This site on a RidA family protein from Bacteroidota sets a mixed chemical problem. Helices offer greasy and aromatic side chains, but lysines and acids sit among them, and a polar loop runs along one edge. A binder must bury the first, pair charges with the second and satisfy the third, all at once. The binder here is an antibody Fv, with heavy chain HC and light chain LC. Every structure and every outcome below is computed by a model; nothing has been measured in the laboratory.

Numbering is sequential along each chain shown, not an antibody scheme.

Target sequence: MQKQSFDPWVWGKSTNSAQAVEVTDVKGTLYCSGQVAIDENGVPSNEDMRSQLIQTIKNLEKLISESGYESKNIVRLNVYTTSVNDFFSTCMDVYVPFLKTNGIEQATTLLEVKGLFATLTVELEATVVK

Starting design: VH: QVQLTESGPGLVAPSQSLSITCTVSGFSLTFADDHWVRQPPGKGLEWLVVIDTRGKKYYNSALKSRLSISKDNSKSQVFLKMNSLQTDDTAMYYCARDDYNEYWGQGTTLTVSS VL: DIELTQSPATLSVTPGDSVSLSCRASQSLGYFLHWYQQKSHESPRLLIKYAKASTSGIPSRFSGSGSGTDFTLSINSVETEDFGMYFCQQGYLAPYTFGGGTKLEIK

In the starting model, HC faces target Lys13, Lys100 and the loop from Gly103 to Glu105, while LC covers Val10, Trp11, Asn85 and Phe88. Each round tests replacements on the best design so far.

## Round 1: HC 54, HC 100, LC 91

In the variant with HC Arg54 to His (CDR-H2), HC Tyr100 to Lys (CDR-H3) and LC Gly91 to Ser (CDR-L3), predicted recognition of the target is improved over the starting design. All three are carried forward.

HC Arg54 formed a salt bridge with target Asp7 and packed on Glu105. His54 gives up the salt bridge, but packs on Gly103, Ile104 and Glu105, and its side chain hydrogen-bonds to the backbone of Ile104. HC Lys100 keeps only Pro97 of the four residues Tyr100 covered, and LC Ser91 makes no steady contact. The gain plausibly owes something to histidine's fit against the loop, though the three changes are not separated.

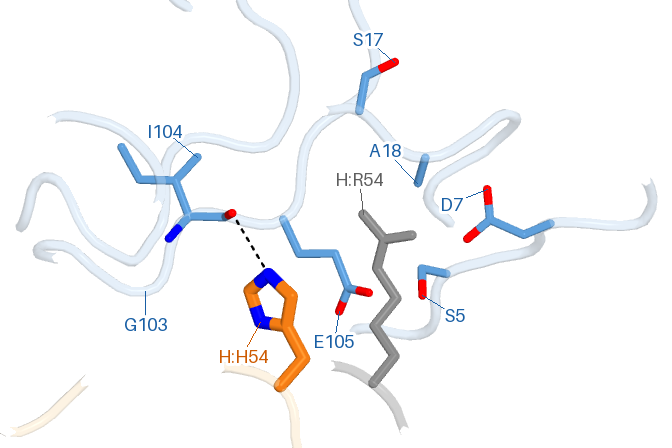
HC Arg54 to His near target Asp7, Gly103, Ile104 and Glu105, with the old side chain gray, the new one orange and the target blue. These views use one predicted model apiece and draw its polar contacts as dashes; a bond that most other predictions lack is treated as absent in the text.

## Round 2: HC 58, HC 99

In the presence of HC Tyr58 to Phe (CDR-H2) and HC Asp99 to Phe (CDR-H3), predicted binding to the target appears strongly diminished. The best design so far stands.

HC Tyr58 packs on target Lys13, and HC Asp99 lightly touches Pro97, Lys100 and Thr101. The model finds no settled placement for the variant, so its new contacts cannot be read. A bulky, greasy ring replacing a small acid at 99 may be hard to accommodate.

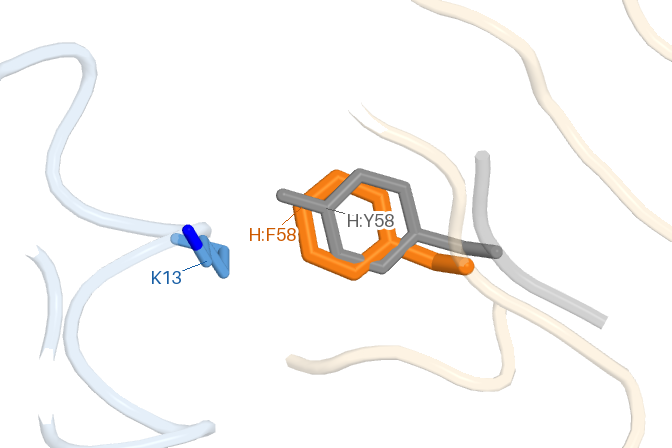
HC Tyr58 to Phe beside target Lys13.

## Round 3: HC 58, HC 98, LC 93

The binder bearing HC Tyr58 to Asp, HC Asp98 to Asn (CDR-H3) and LC Leu93 to Val (CDR-L3) is predicted to stick to the target far worse than the best design so far, which is kept.

HC Tyr58 packs on Lys13. HC Asp98 makes a salt bridge with target Lys100 and a hydrogen bond to it through its own backbone. LC Leu93 packs on Val10 and Trp11. No reliable pose emerges for the replacements. Asparagine carries no charge to pair with Lys100, which may be part of the cost.

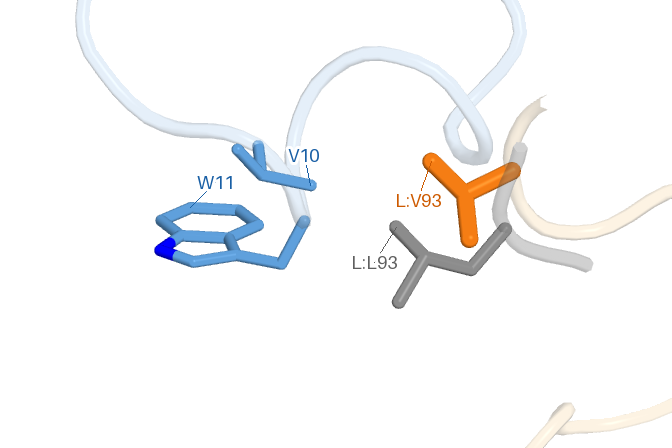
LC Leu93 to Val beside target Val10 and Trp11.

## Round 4: HC 52, HC 58, LC 52

Scored together: HC Asp52 to Glu and HC Tyr58 to Glu, both in CDR-H2, and LC Lys52 to Asn (CDR-L2). The predicted verdict is a large loss, and none is kept.

HC Asp52 forms a salt bridge with target Lys13, on which HC Tyr58 packs; LC Lys52 only grazes Ser89. The variant's arrangement is too uncertain to interpret. Two glutamates near a lysine look suitable by charge alone, so the result hints that an acid cannot stand in for the ring at 58.

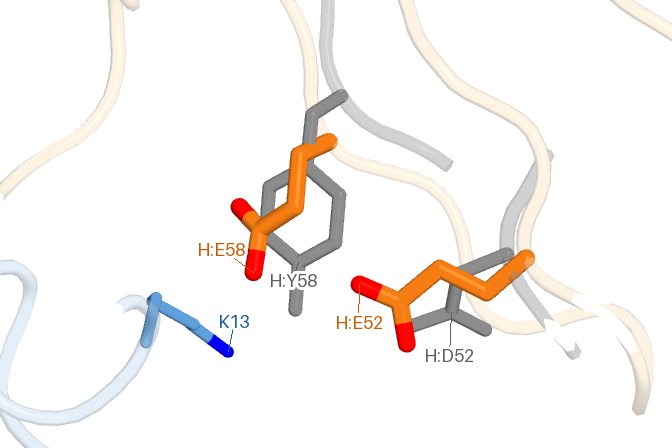
HC Asp52 to Glu and HC Tyr58 to Glu around target Lys13.

## Round 5: HC 31, HC 33

Tried in CDR-H1, HC Phe31 to Ile and HC Asp33 to Phe; binding to the target drops sharply, per model. The best design so far is unchanged.

HC Phe31 packs on target Thr101, Asn102 and Gly103, while HC Asp33 packs on Lys100 and forms a salt bridge with it. The replacements have no dependable pose. Phenylalanine at 33 cannot pair with the charge of Lys100, a likely contributor to the loss.

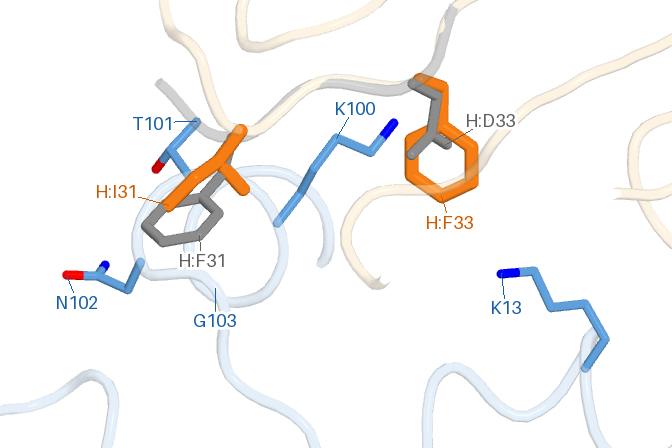
HC Phe31 to Ile and HC Asp33 to Phe, laid onto the earlier design's pose, near target Lys13 and Lys100 to Gly103.

## Round 6: HC 31, LC 93

In the variant with HC Phe31 to Tyr and LC Leu93 to Trp, predicted recognition of the target is far poorer than in the best design so far, and both are dropped.

The original residues pack on Thr101, Asn102 and Gly103 (HC Phe31) and on Val10 and Trp11 (LC Leu93). Both replacements are larger, and added bulk may be the difficulty, but without a trustworthy pose the contacts do not settle it.

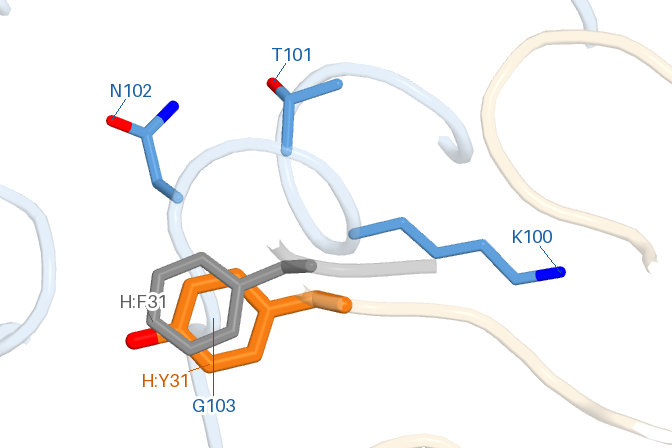
HC Phe31 to Tyr near target Lys100, Thr101, Asn102 and Gly103.

## Round 7: HC 31, HC 100, LC 93

In the presence of HC Phe31 to Leu, HC Lys100 to Val and LC Leu93 to Ile, predicted binding to the target appears greatly diminished. None is carried forward.

Here the new contacts are readable. HC Leu31 keeps Thr101 but loses Asn102 and Gly103, HC Val100 loses its packing on Pro97, and LC Ile93 still covers Val10 and Trp11. Nearby, HC Leu29 lets go of Thr101 and HC His54 of Gly103. Valine is shorter than lysine, which may explain the lost contact at Pro97.

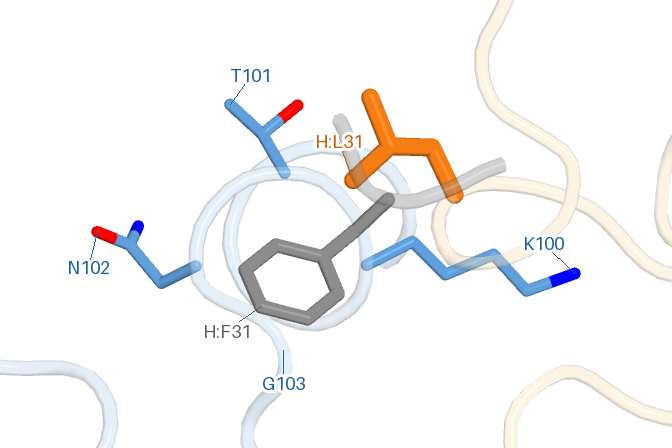
HC Phe31 to Leu near target Lys100, Thr101, Asn102 and Gly103.

## Round 8: HC 52, LC 50, LC 52

The binder bearing HC Asp52 to Lys, LC Tyr50 to Leu (CDR-L2) and LC Lys52 to Leu is predicted to stick to the target far worse than the best design so far, which remains in place.

HC Asp52 pairs with target Lys13; LC Tyr50 packs on Met92, Asp93 and Val96; LC Lys52 barely reaches Ser89. The variant's pose is unresolved. A lysine at HC 52 would set like charges near each other at Lys13, a probable penalty.

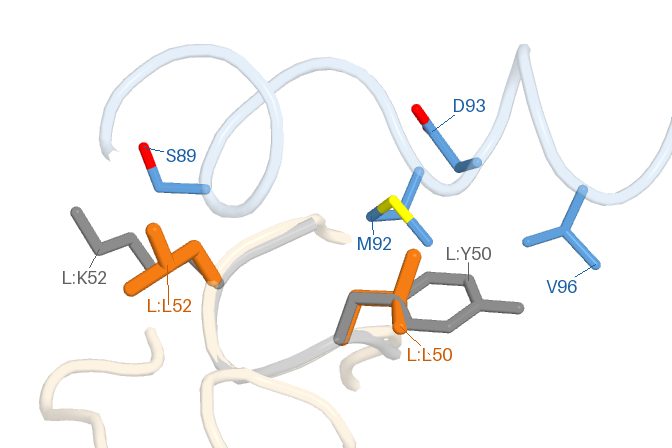
LC Tyr50 to Leu and LC Lys52 to Leu, laid onto the earlier design's pose, near target Ser89, Met92, Asp93 and Val96.

## Round 9: HC 31, LC 31, LC 96

Scored together: HC Phe31 to Leu, LC Tyr31 to Arg (CDR-L1) and LC Tyr96 to Met (CDR-L3). The predicted verdict is a large loss, and the best design so far is retained.

HC Phe31 packs along Thr101 to Gly103. LC Tyr31 hydrogen-bonds to Asn85 and packs on Asn85, Phe88 and Ser89, whereas LC Tyr96 has only slight contact with Lys13. The model does not place the new side chains confidently. Arginine lacks the aromatic ring that lies against Phe88, which may matter.

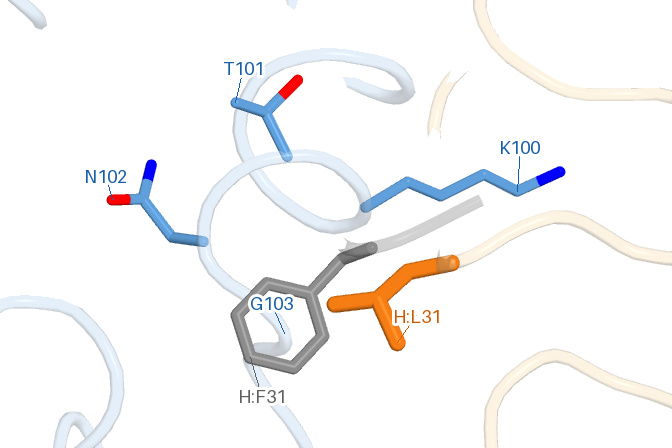
HC Phe31 to Leu near target Lys100, Thr101, Asn102 and Gly103.

## Round 10: HC 52, LC 94, LC 96

Tried: HC Asp52 to Asn, LC Ala94 to Gly (CDR-L3) and LC Tyr96 to Asp; binding to the target drops, per model, though less severely than in the preceding rounds. The changes are discarded.

HC Asn52 loses the salt bridge with Lys13, while LC Asp96 gains one. LC Gly94 touches Val10 as lightly as alanine did. HC Thr53 also loses its packing on target Lys100, and LC Tyr92 its packing on Ser14. One acid has in effect replaced another at Lys13; that suggests why little is gained, but not clearly why binding falls.

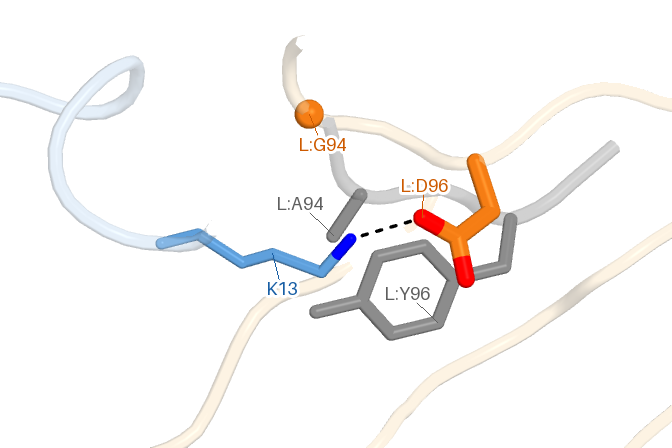
LC Ala94 to Gly and LC Tyr96 to Asp near target Lys13.

## Round 11: LC 50, LC 52, LC 96

In the variant with LC Tyr50 to Phe, LC Lys52 to Arg and LC Tyr96 to Leu, predicted recognition of the target is far poorer than in the best design so far, which carries on unaltered.

LC Tyr50 packs on Met92, Asp93 and Val96; the other two make only faint contacts, with Ser89 and Lys13. The first two replacements are chemically mild, and no firm pose shows what goes wrong. The contacts leave this loss unexplained.

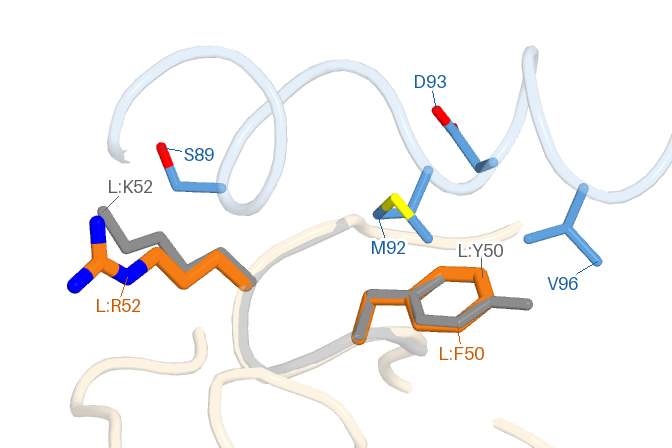
LC Tyr50 to Phe and LC Lys52 to Arg, laid onto the earlier design's pose, near target Ser89, Met92, Asp93 and Val96.

## Round 12: HC 31, HC 99, LC 50

In the presence of HC Phe31 to Ile, HC Asp99 to Gly and LC Tyr50 to Phe, predicted binding to the target appears diminished. The previous design is kept.

LC Phe50 preserves all of tyrosine's packing. HC Ile31, however, retains only Thr101, and HC Gly99 still brushes Pro97 and Lys100. HC Leu29 and HC Lys100 lose their packing on Thr101 and Pro97, and LC Lys49 now sits close to target Lys100. That proximity of like charges may contribute.

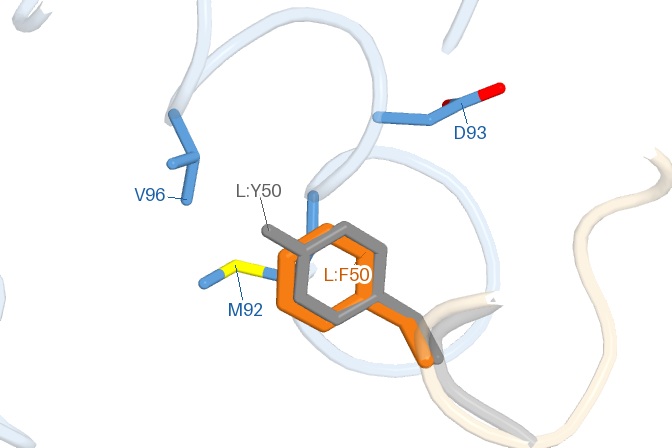
LC Tyr50 to Phe near target Met92, Asp93 and Val96.

## Round 13: HC 99, LC 31, LC 93

The binder bearing HC Asp99 to Asn, LC Tyr31 to Phe and LC Leu93 to Ala is predicted to stick to the target far worse than the best design so far, so all three are set aside.

HC Asp99 makes light contacts around Lys100, LC Tyr31 hydrogen-bonds to Asn85, and LC Leu93 packs on Val10 and Trp11. The variant's placement is not reliable. Phenylalanine has no hydroxyl with which to keep the bond to Asn85, one plausible cost among three changes.

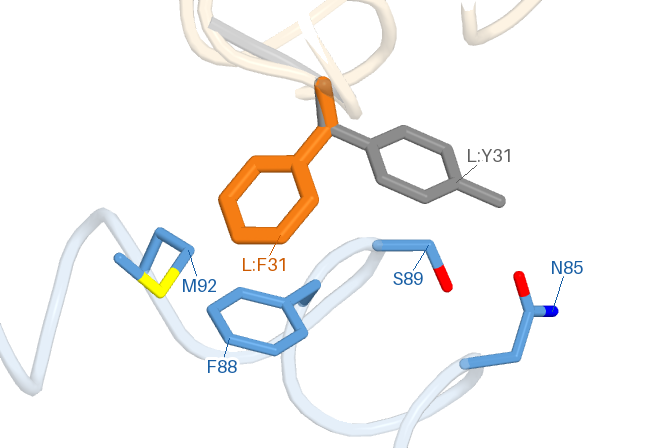
LC Tyr31 to Phe, laid onto the earlier design's pose, near target Asn85, Phe88, Ser89 and Met92.

## Round 14: HC 58, LC 32, LC 50

Scored together: HC Tyr58 to Trp, LC Phe32 to Met (CDR-L1) and LC Tyr50 to Phe. The predicted verdict is a large loss, and the replacements go no further.

HC Tyr58 packs on Lys13, LC Phe32 on Met92, and LC Tyr50 on Met92, Asp93 and Val96. Again no clear pose is available. Tryptophan's greater size at 58 may fit poorly, but the other changes could equally be responsible.

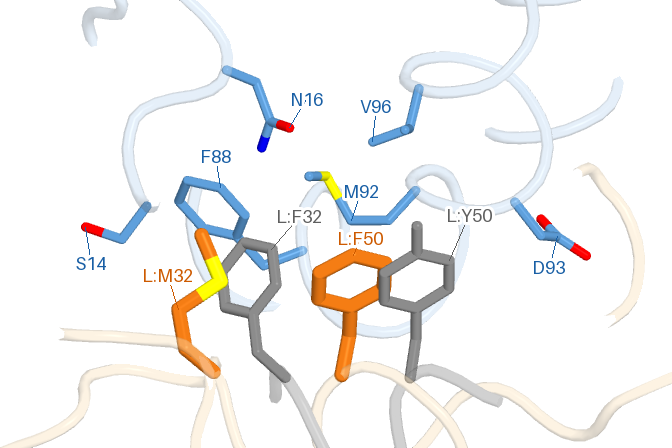
LC Phe32 to Met and LC Tyr50 to Phe near target Phe88, Met92, Asp93 and Val96.

## Round 15: HC 31, LC 94

Tried: HC Phe31 to Asn and LC Ala94 to Pro; binding to the target rises, per model. Both are carried forward in a new best design.

HC Asn31 gives up Asn102 but still packs on Thr101 and Gly103, and its side chain gains a hydrogen bond to the backbone of Thr101. LC Pro94 packs on Val10 and Lys13, where alanine scarcely touched Val10. A small polar side chain appears to suit this loop, although the proline may share the credit.

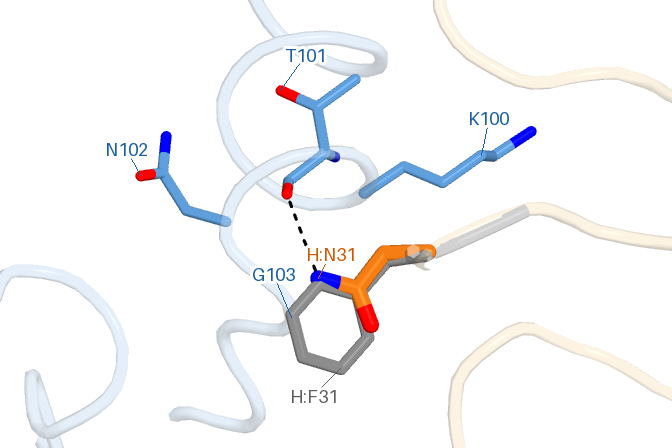
HC Phe31 to Asn near target Lys100, Thr101, Asn102 and Gly103.

## Round 16: HC 53, HC 99, LC 96

In the variant with HC Thr53 to Val (CDR-H2), HC Asp99 to Asn and LC Tyr96 to Glu, predicted recognition of the target is improved over the best design so far. All three are kept.

HC Val53 packs on target Lys100 as threonine did. HC Asn99 gains a hydrogen bond to Thr101, and LC Glu96 a salt bridge with Lys13, while HC Asp52 loses its own. HC Tyr58 adds packing on Val10, and LC Phe32 on Ser14. The new polar and charged pairings may outweigh what is lost, but their shares cannot be separated.

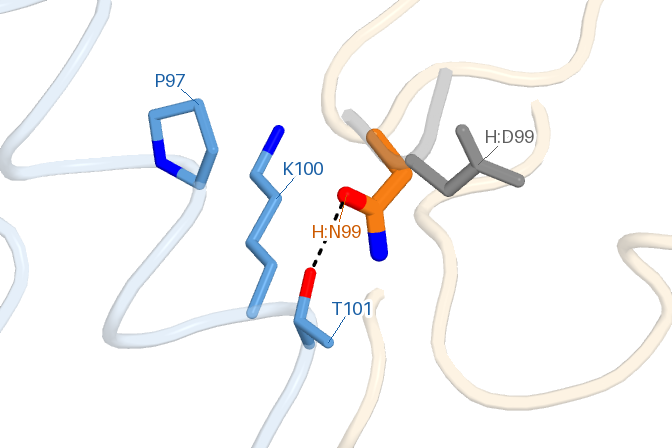
HC Asp99 to Asn near target Pro97, Lys100 and Thr101.

## The final design

The design from this round is the overall best, predicted to bind far better than the start.

Final design: VH: QVQLTESGPGLVAPSQSLSITCTVSGFSLTNADDHWVRQPPGKGLEWLVVIDVHGKKYYNSALKSRLSISKDNSKSQVFLKMNSLQTDDTAMYYCARDNKNEYWGQGTTLTVSS VL: DIELTQSPATLSVTPGDSVSLSCRASQSLGYFLHWYQQKSHESPRLLIKYAKASTSGIPSRFSGSGSGTDFTLSINSVETEDFGMYFCQQSYLPPETFGGGTKLEIK

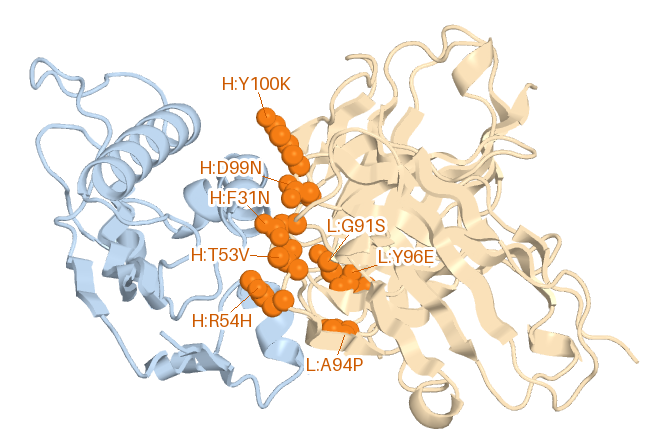
The whole final complex, with the target pale blue, the binder pale orange and the side chains that differ from the start shown as orange spheres.

## What this target wants from a binder

The predictions favor acids facing the target's lysines. HC Asp33 and HC Asp98 pair with Lys100, and uncharged replacements at either appear only in failing sets. LC Glu96 pairs with Lys13 in the final model, yet Asp96 did so in a losing set, so charge alone is not enough. A lysine at HC 52 is best avoided.

Along the Thr101 to Glu105 loop, they favor compact polar groups: HC Asn31 and HC His54. Isoleucine, leucine and tyrosine at HC 31 all came in losing sets. HC Asn99 is less certain, having appeared in one loss and one gain.

Over the helices, they favor keeping HC Tyr58, LC Tyr31, LC Phe32 and LC Tyr50, aromatic residues whose every replacement accompanied a loss. LC Leu93 likewise seems well matched to Val10 and Trp11; smaller, larger and branched alternatives all fell in company. Because every round combined changes, these are leanings rather than proofs, and whether the final design truly binds remains unknown.